The target is ferredoxin from Anaerolineaceae.

Target sequence: MEGTLYQITERCTGCGVCRLWCPVKAIRGHKKSRHVILSSCISCGVCGRVCGFAAIIDDRGSLATRIAMRDWFKPAWDYGLCNGCGKCAEVCPAKCIEMVLTSEGTATHPFLSRPAMCIGCQFCKNCCEKMAIQSS

Starting nanobody binder, numbered sequentially along the chain: EVQLVESGGGLVQPGGSLRLSCTASGMDLEDYPIGWYRQAPGNQRELAATISLFDNTDYADSVKGRFTISRDKNTVYLQMNSLKPEDTAVYYCHLMYLDEDGNRYDYWGQGTQVTVSS

All structures and binding effects here are predicted rather than measured, and could be wrong.

Is changing D to K at position 99 and D to Y at position 101, both in CDR3, likely to make the binder stickier?

Prediction: No, likely far less sticky. D99 only grazes target M69, while D101 forms a salt bridge with target R70 and a backbone hydrogen bond to R66. The mutant has no reliable pose. Losing two negative charges near arginines may be costly, but neither substitution can be singled out. The starting design remains the current lead.

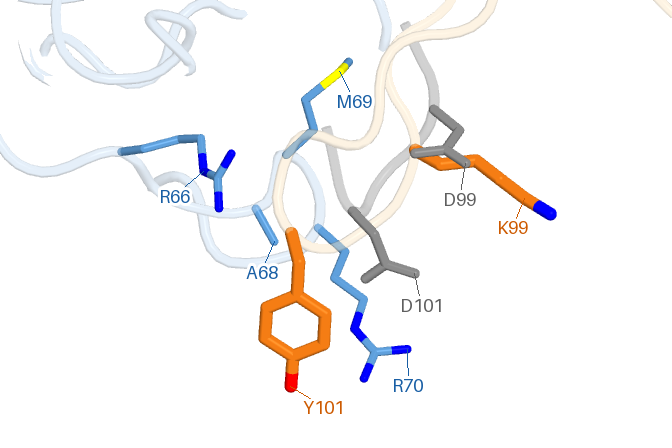
D to K at position 99 and D to Y at position 101 near target R66, M69 and R70, with old side chains gray, new ones orange and target residues blue. These views use one predicted model apiece and draw its polar contacts as dashes; a bond that most other predictions lack is treated as absent in the text.

Would L to F at position 53, in CDR2, be a step backward?

Prediction: Yes, binding worsens. The leucine rests against target W21 and M117, whereas phenylalanine keeps only W21. A flat ring may fit here less well than a branched side chain.

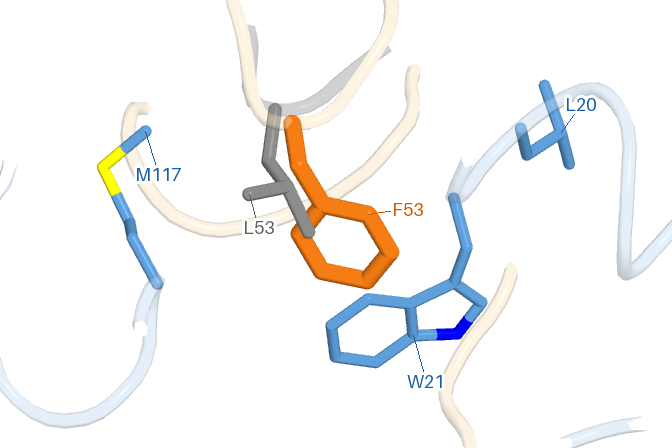
L to F at position 53, with target L20, W21 and M117.

Does S to Y at position 52, in CDR2, hurt binding?

Prediction: No, binding is essentially unchanged. Serine hardly reaches target L20, while tyrosine packs against it and hydrogen-bonds to target R19. Other contacts come and go, including lost CDR3 packing on target V50 and M69, so gains and losses may cancel. The serine stays.

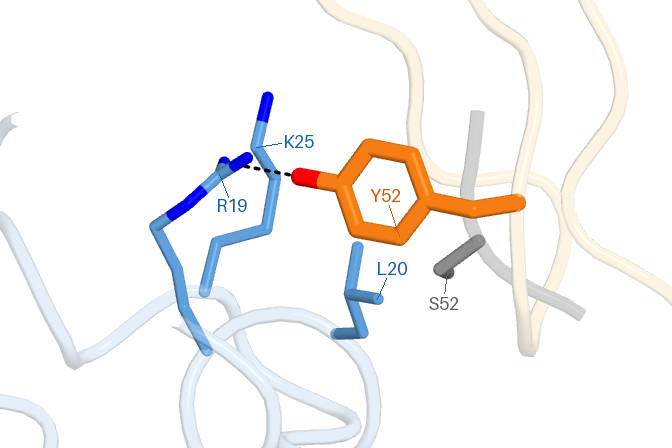
S to Y at position 52, with target R19, L20 and K25.

Are D to S at position 101 and R to K at position 104, both in CDR3, likely to make the binder stickier?

Prediction: No, likely less sticky. Serine gives up the bonds to target R70 and R66. Lysine leans on target V17 but lacks the arginine's hydrogen bond to the target's C15 backbone. Binder E100 also loses its backbone bond to target M69. Either substitution could be responsible.

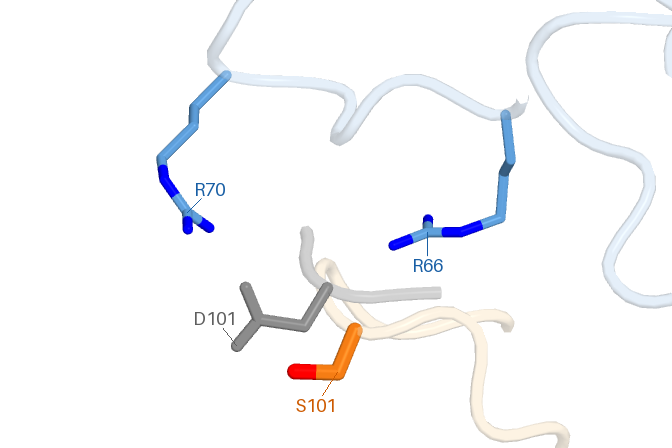
D to S at position 101, with target R66 and R70.

Would M to E at position 96, in CDR3, be a step backward?

Prediction: Yes, binding worsens. Methionine lies against target V17 and L20. Glutamate keeps L20 and gains a salt bridge to target K31, but that lysine now sits near the like charge of binder R104. The bridge probably cannot repay placing a charge in a hydrophobic patch.

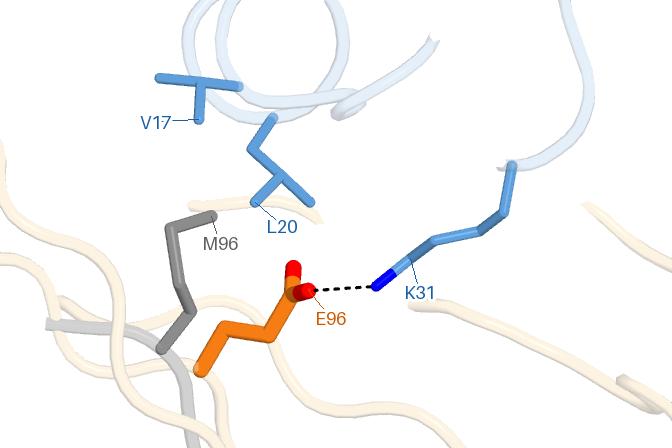
M to E at position 96, with target V17, L20 and K31.

Does L to E at position 53 hurt binding?

Prediction: Yes, it hurts badly. The leucine's packing against target W21 and M117 disappears, and the binder adopts another pose in which glutamate just brushes target G16. This nonpolar surface seems a poor home for a carboxylate.

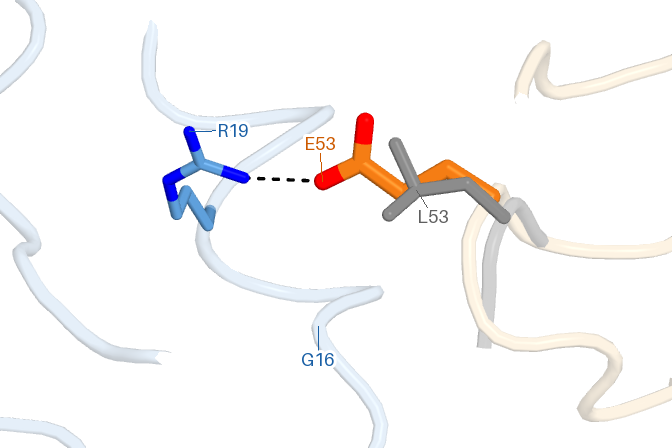
L to E at position 53, with the old binder overlaid on the new pose near target G16 and R19.

Is G to T at position 102, in CDR3, likely to make the binder stickier?

Prediction: Yes, likely stickier. Glycine scarcely meets target R66. Threonine packs against target V50 and M69, hydrogen-bonds to the backbone of I67 and M69, and bonds to R66 through its own backbone. Its methyl and hydroxyl seem well matched to a site offering both nonpolar surface and exposed backbone. Binder L53 also gains a backbone bond to target L20. This mutant becomes the current lead.

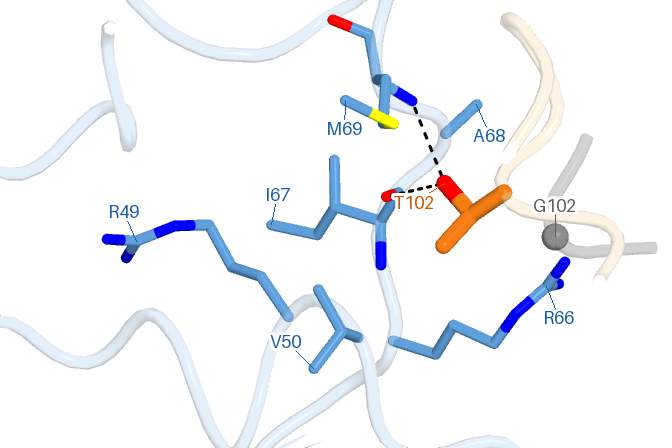
G to T at position 102, with target V50, R66, I67 and M69.

Would D to E at position 58, in CDR2, be a step backward?

Prediction: No, more like standing still. Both acids form a salt bridge with target R19, which suggests that either length will serve. The current lead keeps its aspartate.

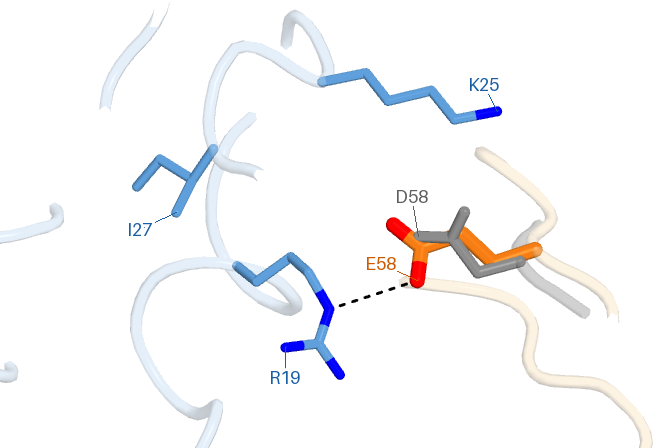
D to E at position 58, with target R19, K25 and I27.

Does R to E at position 104 hurt binding?

Prediction: Yes, it hurts severely. Arginine hydrogen-bonds to the target's C15 backbone and lies against V17, whereas the mutant finds no dependable pose. Glutamate is shorter and cannot donate that bond, which may be part of the reason.

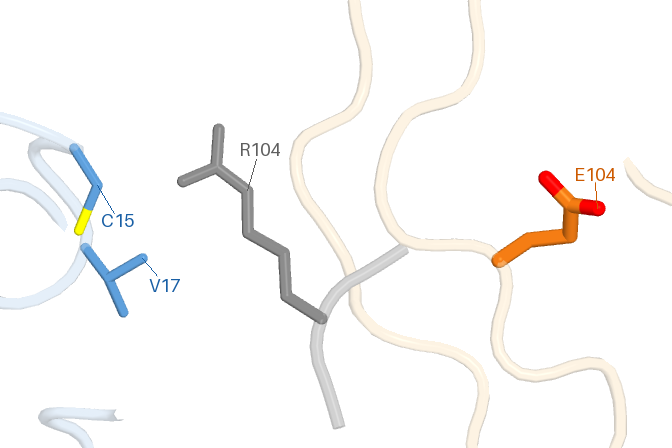
R to E at position 104, overlaid on the earlier pose near target C15 and V17.

Is D to Y at position 31, in CDR1, likely to make the binder stickier?

Prediction: No, likely unchanged. A salt bridge with target R114 gives way to ring packing against target M117, apparently an even trade. The aspartate stays.

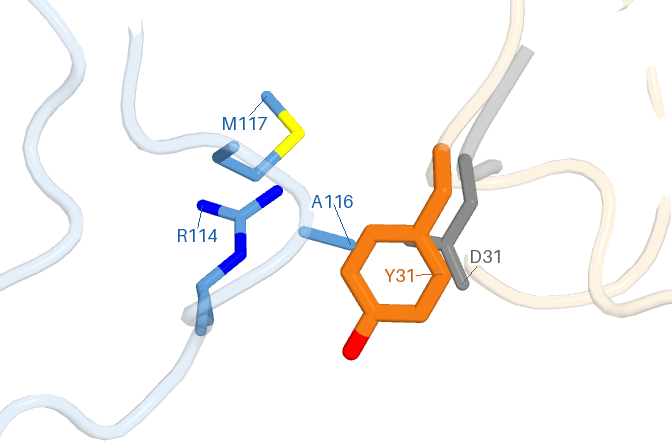
D to Y at position 31, with target R114, A116 and M117.

Would E to R at position 100, in CDR3, be a step backward?

Prediction: Yes, binding worsens sharply. Both residues make the same backbone bonds with target M69 and R70. However, binder L98 loses target V50, and T102 loses its bond to target I67. These losses seem small for such a drop, and a positive charge beside target R70 may add repulsion.

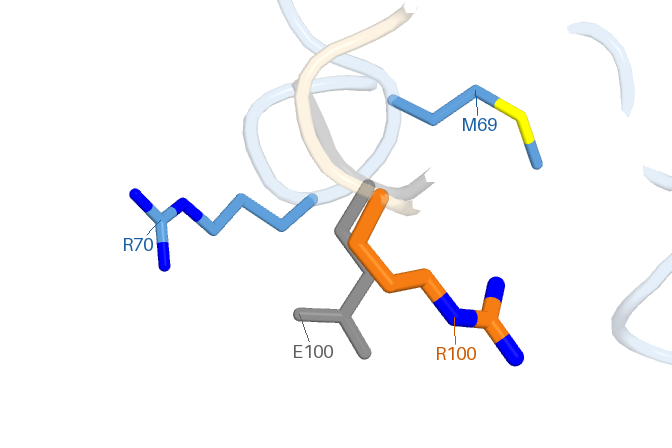
E to R at position 100, with target M69 and R70.

Do N to F at position 56, in CDR2, and D to Y at position 101 hurt binding?

Prediction: No, they help. Asparagine touches target K25 and bonds to the C22 backbone, while phenylalanine spreads across P23, V24 and K25, a largely nonpolar surface suited to a ring. Tyrosine replaces the salt bridge to target R70 with a hydrogen bond and packing. Binder D58 adds a salt bridge to target K25. The credit cannot be divided, but tyrosine at 101 is evidently tolerable in this setting. Both substitutions enter the current lead.

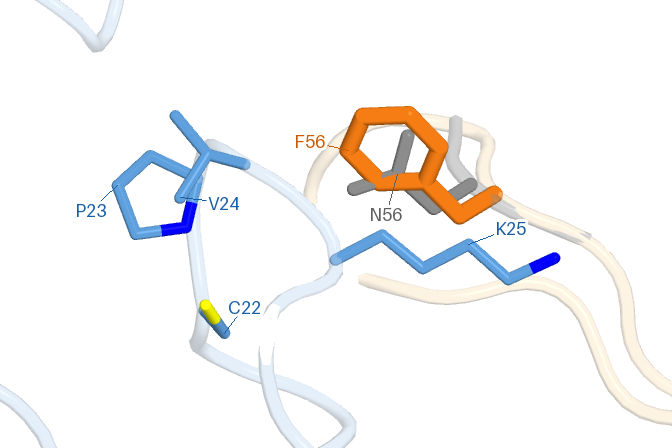
N to F at position 56, with target C22, P23, V24 and K25.

Is L to Y at position 53 likely to make the binder stickier?

Prediction: No, likely much less sticky. Tyrosine keeps the leucine's contacts with target L20, W21 and M117, and adds hydrogen bonds to the backbone of A116 and M117. The contacts do not explain the drop, though as with phenylalanine, a ring may strain the fit.

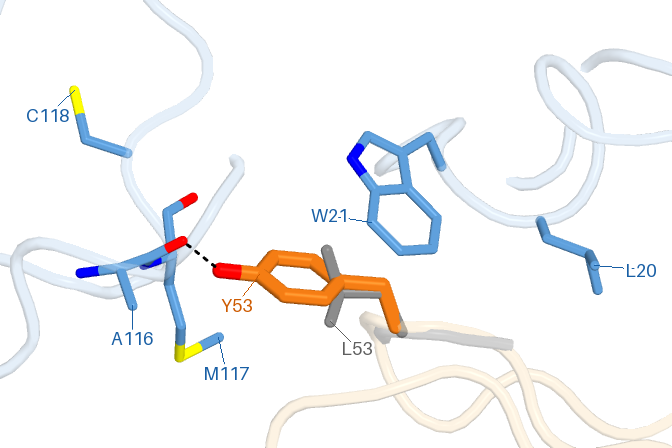
L to Y at position 53, with target L20, W21, A116 and M117.

Would M to L at position 96 be a step backward?

Prediction: No, a step forward. Methionine by now touches target V17, L20 and W21, and leucine only W21, while binder E30 gains packing on target R114. These contacts hardly account for the gain. Leucine stays nonpolar, unlike glutamate, and being less flexible than methionine may lose less freedom on binding. It joins the current lead.

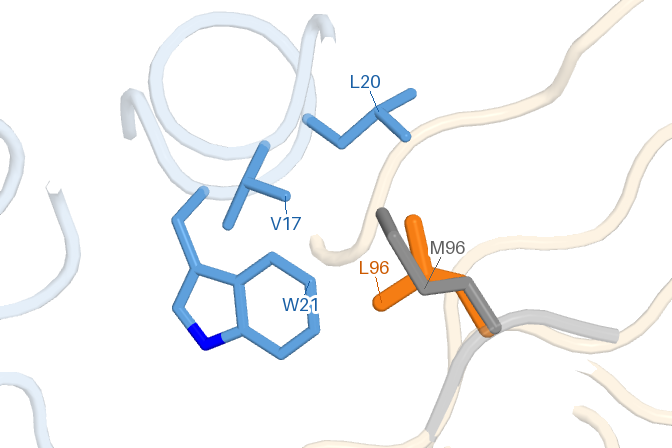
M to L at position 96, with target V17, L20 and W21.

Do S to W at position 52 and T to I at position 102 hurt binding?

Prediction: Yes, they hurt greatly, and no trustworthy pose emerges. Tryptophan adds considerable bulk where serine rests on target L20, and isoleucine lacks the hydroxyl with which threonine can bond to the target backbone at I67 and M69. Either or both may be the cause.

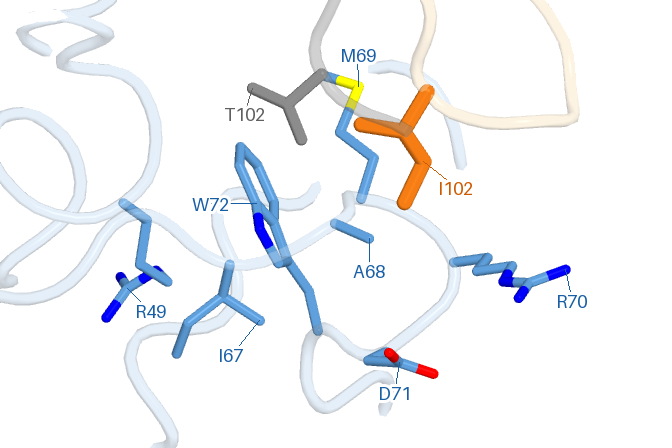
T to I at position 102, overlaid on the earlier pose near target I67, A68 and M69.

Are D to W at position 31 and T to R at position 102 likely to make the binder stickier?

Prediction: No, likely far less sticky. Tryptophan trades the salt bridge with target R114 for packing on R114, A116 and M117. Arginine loses threonine's hold on target V50, I67 and M69 and sits against the positively charged R66. Since a ring was tolerated at 31 earlier, position 102 is the likelier cause, though this pair cannot prove it.

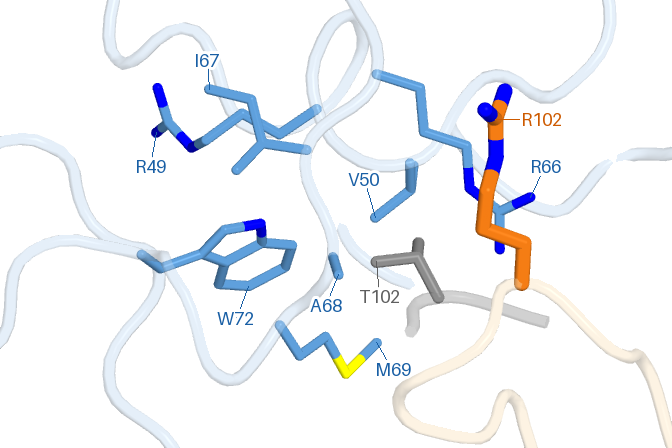
T to R at position 102, with target V50, R66, I67 and M69.

The best design overall carries N to F at position 56, M to L at position 96, D to Y at position 101 and G to T at position 102. It has a confidently modelled interface and is predicted to bind far better than the starting design.

Final sequence: EVQLVESGGGLVQPGGSLRLSCTASGMDLEDYPIGWYRQAPGNQRELAATISLFDFTDYADSVKGRFTISRDKNTVYLQMNSLKPEDTAVYYCHLLYLDEYTNRYDYWGQGTQVTVSS

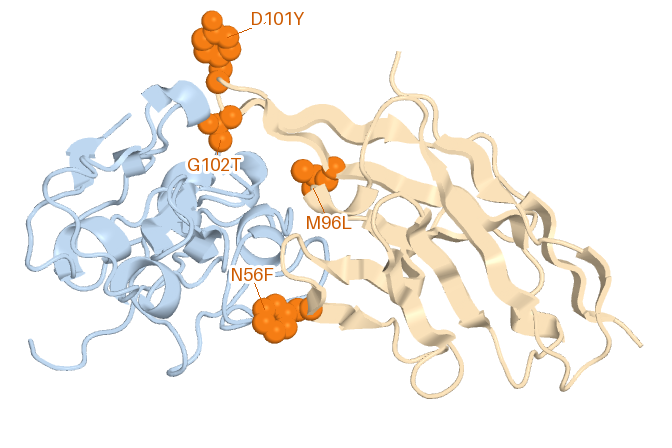
The final complex, with the target pale blue, the binder pale orange and the side chains that differ from the start as orange spheres.

The predictions favor nonpolar cover for the target's V17, L20, W21 and M117, supplied by binder P33, L53, F54, L96 and L98. Leucine is the best residue tried at both 53 and 96. At 102 they favor threonine, which can pack on target V50 while bonding to the nearby backbone. Phenylalanine at 56, over target P23 to K25, and tyrosine at 101, against R70, are favored as a pair.

The target's basic residues take acidic partners: D or E at binder position 58 for R19, and D at 31 for R114, although tyrosine does about as well there. The predictions also favor keeping binder E100 beside target R70 and binder R104 beside target V17. They argue against rings at 53, glutamate at 53, 96 or 104, and arginine at 100. Replacing T102 with isoleucine or arginine also looks risky, though each was tried only alongside another substitution.